The target was a DUF6894 domain-containing protein from Methylobacterium.

Target sequence: MPRYHFHIIDGRTLLDPEGVELPDAAGARDEALRLVGEILRDPVQSVAFGSRWRLEATDSAGNLLLGLDLSLPVAAPAGG

Starting antibody Fv, with heavy and light chains each numbered sequentially: VH: EVQLQQSGAELVKPGASVKLSCTASGFTSSRVTSHWVKQRPEQGLEWIGRIEQSDGDSKYDPKFQGKATITADTSSNSAYLQLSSLTSEDTAVYYCSRYSLGRRHPYWGQGTLVTVSA VL: DIQMTQSPSSLSASLGGKVTITCKASQDPKKWLAWYQHKPGKGPRLLIHYTDIQVPGIPSRFSGSGSGRDYSFSISNLEPEDIATYYCLQSYLKLTFGGGTKLEIK

All structures and outcomes here were inferred from computational predictions, not measured.

## Round 1

Heavy p.Tyr99Ser was paired with light p.Tyr92Ser. Heavy Tyr99 had hydrogen-bonded to target Asp16 and rested against Pro17 and Glu18, while light Tyr92 had touched target Ser60. Here the swaps sharply lowered predicted binding, and the starting design stayed as the template, the best design so far. No reliable pose emerged, perhaps because serine kept a hydroxyl but lacked the ring's reach and packing surface.

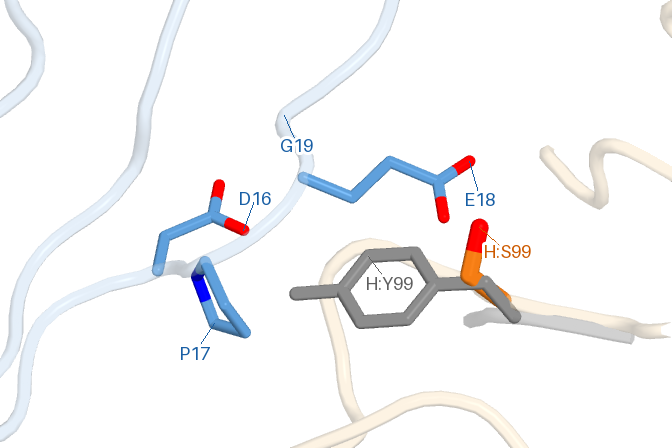
Heavy p.Tyr99Ser overlaid on the template's pose, with the old side chain gray, the new one orange and target Asp16 to Gly19 blue. These views use one predicted model apiece and draw its polar contacts as dashes; a bond that most other predictions lack is treated as absent in the text.

## Round 2

Heavy p.Arg31Ile replaced a CDR-H1 arginine that had touched target Val20 and formed a salt bridge with Glu31. The prediction was a large improvement, and this variant became the template.

Heavy Ile31 made no steady contact itself. Heavy Val32 reached target Val20 and heavy Glu52 hydrogen-bonded to the target Glu21 backbone, despite their like charges, while heavy Arg104 lost its bonds to the target backbone. The loops may have settled more favorably, but the contacts did not clearly explain the gain.

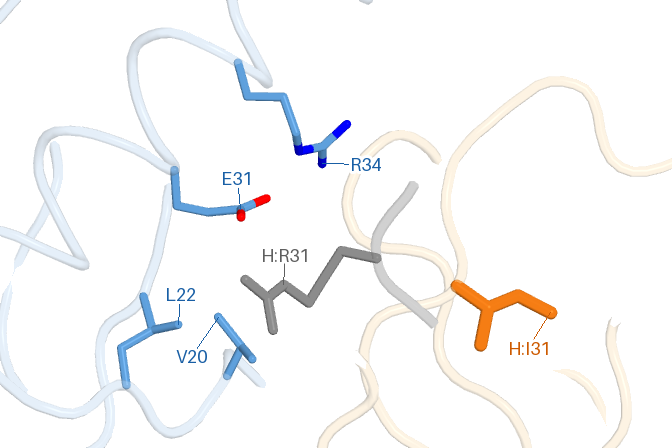
Heavy p.Arg31Ile with target Val20, Leu22, Glu31 and Arg34.

## Round 3

Heavy p.Glu52Ile and p.Tyr99Asn changed the residues lying against target Glu21 and the Asp16 to Glu18 loop, respectively. In this variant, predicted recognition of the target was far poorer than in the template. The binder could not be placed reliably. Losing the aromatic ring was a plausible cause, although this round did not separate the swaps.

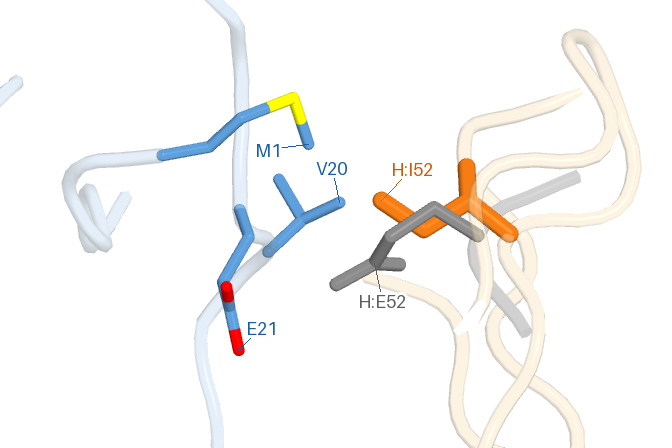
Heavy p.Glu52Ile overlaid on the template's pose, with target Met1, Val20 and Glu21.

## Round 4

Heavy p.Tyr99Arg put a positive charge where the CDR-H3 tyrosine had met target Asp16, Pro17 and Glu18. For predicted binding, the swap was strongly detrimental. No dependable pose resulted, suggesting that a charge complementary to this acidic loop could not replace a flat ring against its proline.

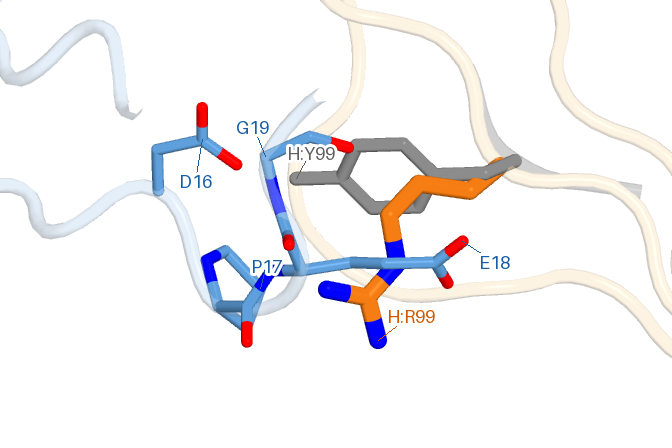
Heavy p.Tyr99Arg overlaid on the template's pose, with target Asp16 to Gly19.

## Round 5

Heavy p.Glu52Gln came with light p.Tyr50Leu. The glutamate had sat beside like-charged target Glu21, and the tyrosine against target Leu15. With these swaps, the modelled association seemed to deteriorate greatly.

Heavy Gln52 kept the backbone hydrogen bond without the repulsion, but light Leu50 and light Trp32 both lost target Leu15. Uncovering that hydrophobic residue may have outweighed any electrostatic relief, though neither swap was tested alone.

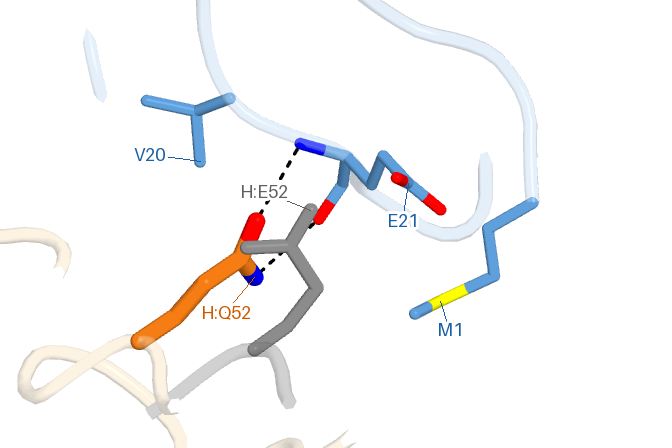
Heavy p.Glu52Gln with target Met1, Val20 and Glu21.

## Round 6

Light p.Tyr92Phe removed the hydroxyl from the CDR-L3 ring that had leaned on target Ser60. For the complex, this was predicted to be a strongly affinity-reducing change. The pose became uncertain. The hydroxyl apparently mattered, although it had shown no hydrogen bond to the target that would explain why.

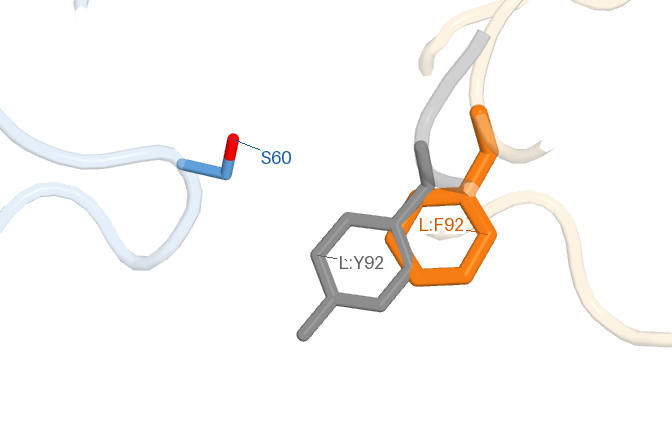
Light p.Tyr92Phe with target Ser60.

## Round 7

Heavy p.Ser30Ile accompanied heavy p.Arg104Thr. The serine had hydrogen-bonded to target Arg34, and the arginine had lain along target Ile8 and Asp16 while bonding to Gln45. Here the pair lowered computed binding steeply. No trustworthy pose remained, possibly because isoleucine lacked the hydroxyl and threonine could not span the same surface as arginine.

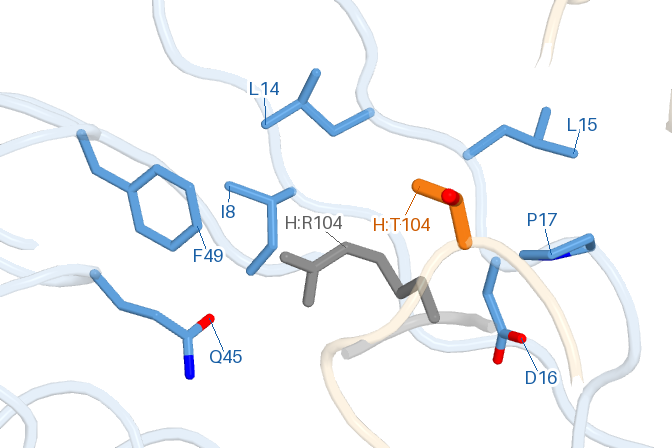
Heavy p.Arg104Thr overlaid on the template's pose, with target residues including Ile8, Asp16 and Gln45.

## Round 8

Heavy p.Ser30Thr added a methyl group to the residue bonded to target Arg34. The computed result was a large regression from the template. Heavy Thr30 lost that bond and only grazed target Glu38, while heavy Val32 left target Val20. Branching beside the hydroxyl may have spoiled its approach to the target helix.

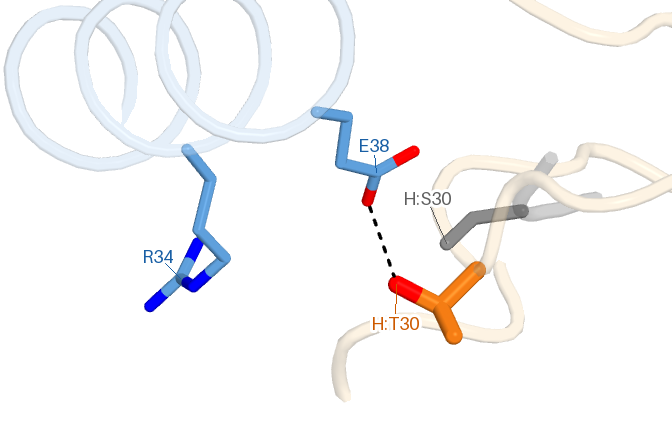
Heavy p.Ser30Thr with target Arg34 and Glu38.

## Round 9

Heavy p.Ser54Gly was combined with heavy p.Gly102Thr. The CDR-H2 serine had only brushed target Leu22, and the CDR-H3 glycine had skimmed target Leu35, Glu38 and Gln45. In this variant, predicted recognition was improved, and both swaps entered the template.

Heavy Gly54 had no stable contact. Heavy Thr102 hydrogen-bonded to target Glu38, nestled against Ile39 and bonded through its own backbone to Gln45. Heavy Ser29 also reached target Glu38, and heavy Ile31 settled against target Arg34 and Leu35. Threonine's hydroxyl and methyl plausibly suited this partly polar, partly hydrophobic helix, but the glycine swap could also have contributed.

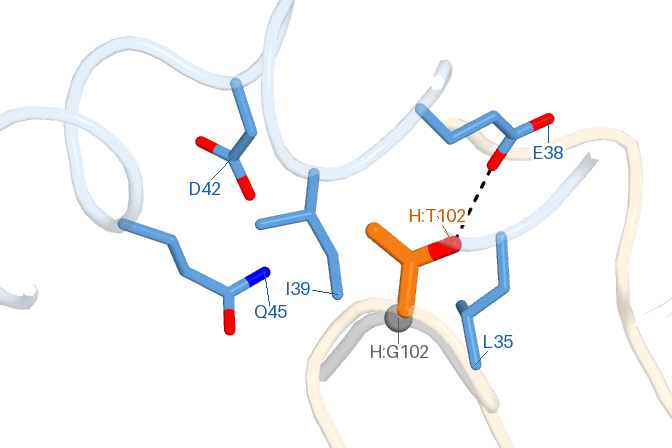
Heavy p.Gly102Thr with target Leu35, Glu38, Ile39, Asp42 and Gln45.

## Round 10

Heavy p.His35Asn replaced a ring that had pressed against target Glu18 and hydrogen-bonded to it. For modelled binding, the swap was highly detrimental. Heavy Asn35 scarcely reached the glutamate, and heavy Thr102 lost its hydrogen bonds to the target. The shorter side chain probably loosened an anchor that positioned other contacts.

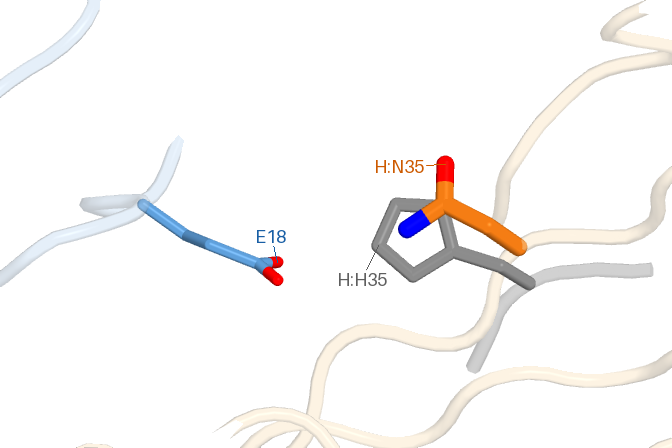
Heavy p.His35Asn with target Glu18.

## Round 11

Heavy p.Thr33Lys lengthened a CDR-H1 residue that had made only glancing contact with target Glu18 and Val20. With lysine, the predicted association seemed to deteriorate severely. No convincing pose was found. Despite the nearby negative charge, there may have been too little room for a long side chain.

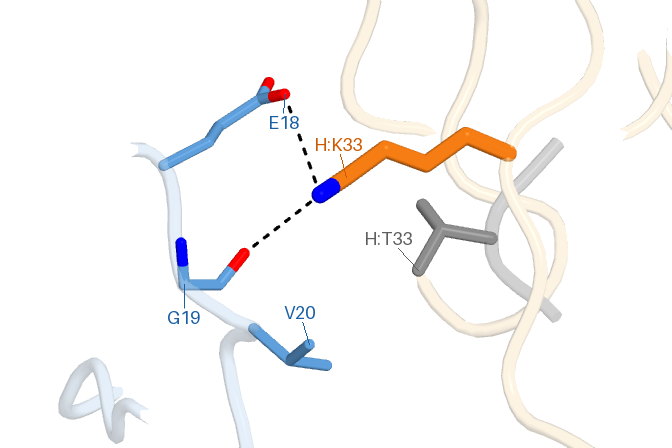
Heavy p.Thr33Lys with target Glu18, Gly19 and Val20.

## Round 12

Heavy p.Arg103Glu reversed the charge of a CDR-H3 residue that had formed a salt bridge with target Asp42 and touched Gln45. For the complex, the change was computed to be strongly affinity-reducing. The binder's placement became unreliable, probably because attraction to the aspartate had turned into repulsion.

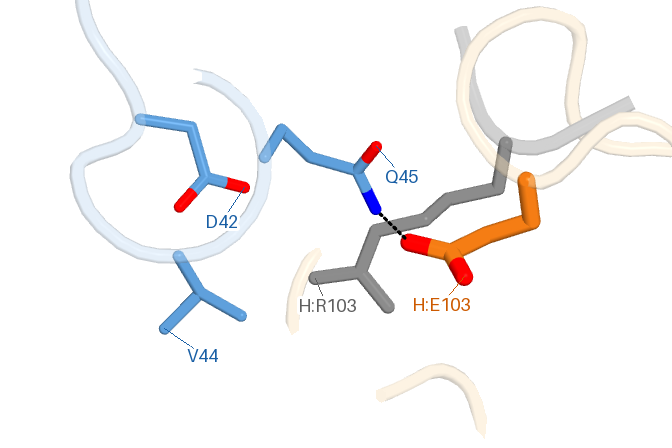
Heavy p.Arg103Glu with target Asp42, Val44 and Gln45.

## Round 13

Heavy p.Glu52Ile was tried alone, in a template where the glutamate only brushed target Val20 and Glu21. Here the swap kept predicted binding about steady, and it was not carried forward.

Heavy Ile52 packed against both residues, but heavy Ser29 and Ile31 lost contacts with the target helix, so gains and losses may have cancelled. This pointed toward heavy p.Tyr99Asn as the problem in round 3, although the templates differed.

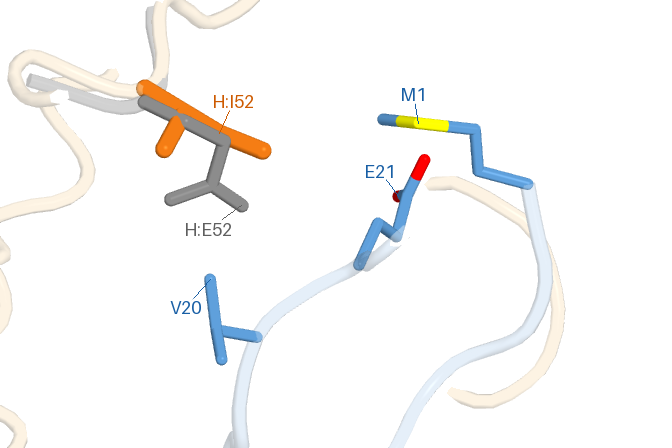
Heavy p.Glu52Ile with target Met1, Val20 and Glu21.

## Round 14

Heavy p.Ile31Asp was paired with heavy p.Arg103Ala. The isoleucine had covered target Arg34, Leu35 and Glu38, and the arginine had engaged target Asp42 and Gln45. The prediction was a major regression from the template.

Heavy Asp31 formed a salt bridge with target Arg34 but sat near like-charged target Glu31. Heavy Ala103 made no lasting contact, and neighboring Thr102 lost its hydrogen bonds to the target. Either the new repulsion or the missing arginine, or both, could have been responsible.

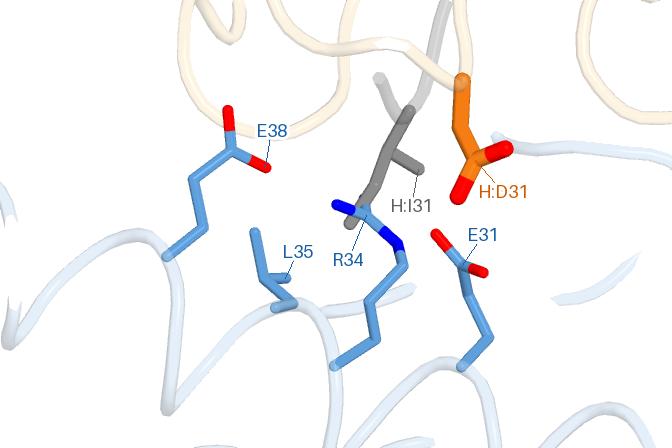
Heavy p.Ile31Asp with target Glu31, Arg34, Leu35 and Glu38.

## Round 15

Heavy p.Ser30His came with heavy p.Leu101Met. The serine had hydrogen-bonded to target Arg34 and Glu38, and the leucine had sat against target Phe6 and Leu35. In this variant, modelled recognition was much poorer than in the template.

Heavy His30 bonded to target Glu31 and Glu38, and heavy Met101 spread onto target Asp16, Gly19 and Val20. However, heavy Ser29 and Ile31 lost helix contacts, suggesting that the new side chains had displaced CDR-H1.

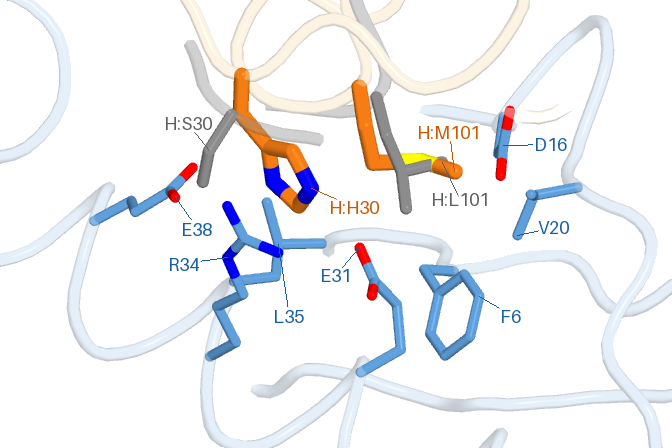
Heavy p.Leu101Met and p.Ser30His with target residues including Phe6, Glu31, Arg34, Leu35 and Glu38.

## Round 16

Heavy p.Leu101Met alone replaced the leucine on target Phe6 and Leu35. For predicted binding, it was strongly detrimental. Heavy Met101 kept both partners and added target Gly19 and Val20, so the contacts did not explain the loss. Branched leucine may have fitted this hydrophobic patch better than the more flexible methionine.

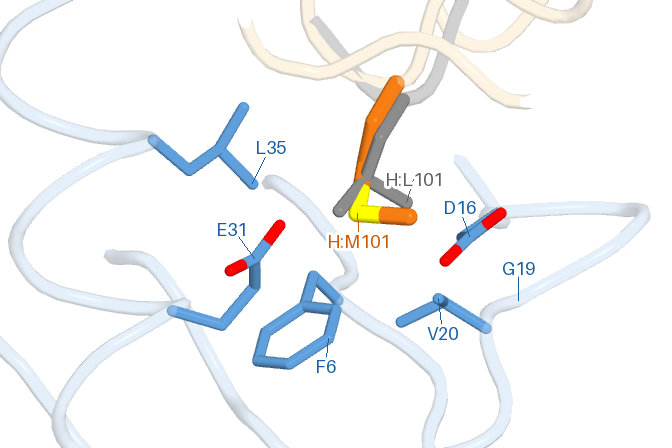
Heavy p.Leu101Met with target residues including Phe6, Gly19, Val20 and Leu35.

## The resulting design

The best design overall came from round 9 and carried heavy p.Arg31Ile, p.Ser54Gly and p.Gly102Thr. It was predicted to bind far better than the start, with a confidently modelled interface.

Final sequence: VH: EVQLQQSGAELVKPGASVKLSCTASGFTSSIVTSHWVKQRPEQGLEWIGRIEQGDGDSKYDPKFQGKATITADTSSNSAYLQLSSLTSEDTAVYYCSRYSLTRRHPYWGQGTLVTVSA VL: DIQMTQSPSSLSASLGGKVTITCKASQDPKKWLAWYQHKPGKGPRLLIHYTDIQVPGIPSRFSGSGSGRDYSFSISNLEPEDIATYYCLQSYLKLTFGGGTKLEIK

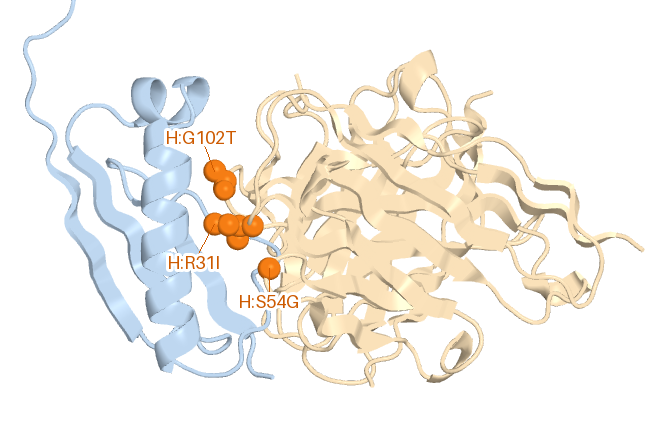
The whole final complex, with the target pale blue, the binder pale orange and side chains that differ from the start as orange spheres.

## What the predictions favored

Along the target's acidic loop, the predictions favored rings that could both pack and hydrogen-bond: heavy Tyr99 at target Asp16 to Glu18, and heavy His35 at target Glu18. Heavy Arg50 and Lys59, never varied, supplied positive charge to target Glu21. Light Trp32, His49, Tyr50 and Ile53 covered target Leu15, and light position 92 favored tyrosine beside target Ser60.

Around the target helix, they favored a small hydroxyl residue at heavy 30, isoleucine over arginine at heavy 31, and leucine at heavy 101. Heavy Thr102, tested only alongside Gly54, met target Glu38 and Ile39. Long, positive side chains at heavy 103 and 104 reached target Asp42 and Asp16, respectively.

The changes to avoid were removing those rings, enlarging heavy 30 or 33, and reversing the charge at heavy 103. Even conservative swaps (heavy p.Ser30Thr, heavy p.Leu101Met and light p.Tyr92Phe) carried large predicted costs, whereas heavy 52 tolerated isoleucine. Neither extra contacts nor a nearby opposite charge was enough to ensure better predicted binding.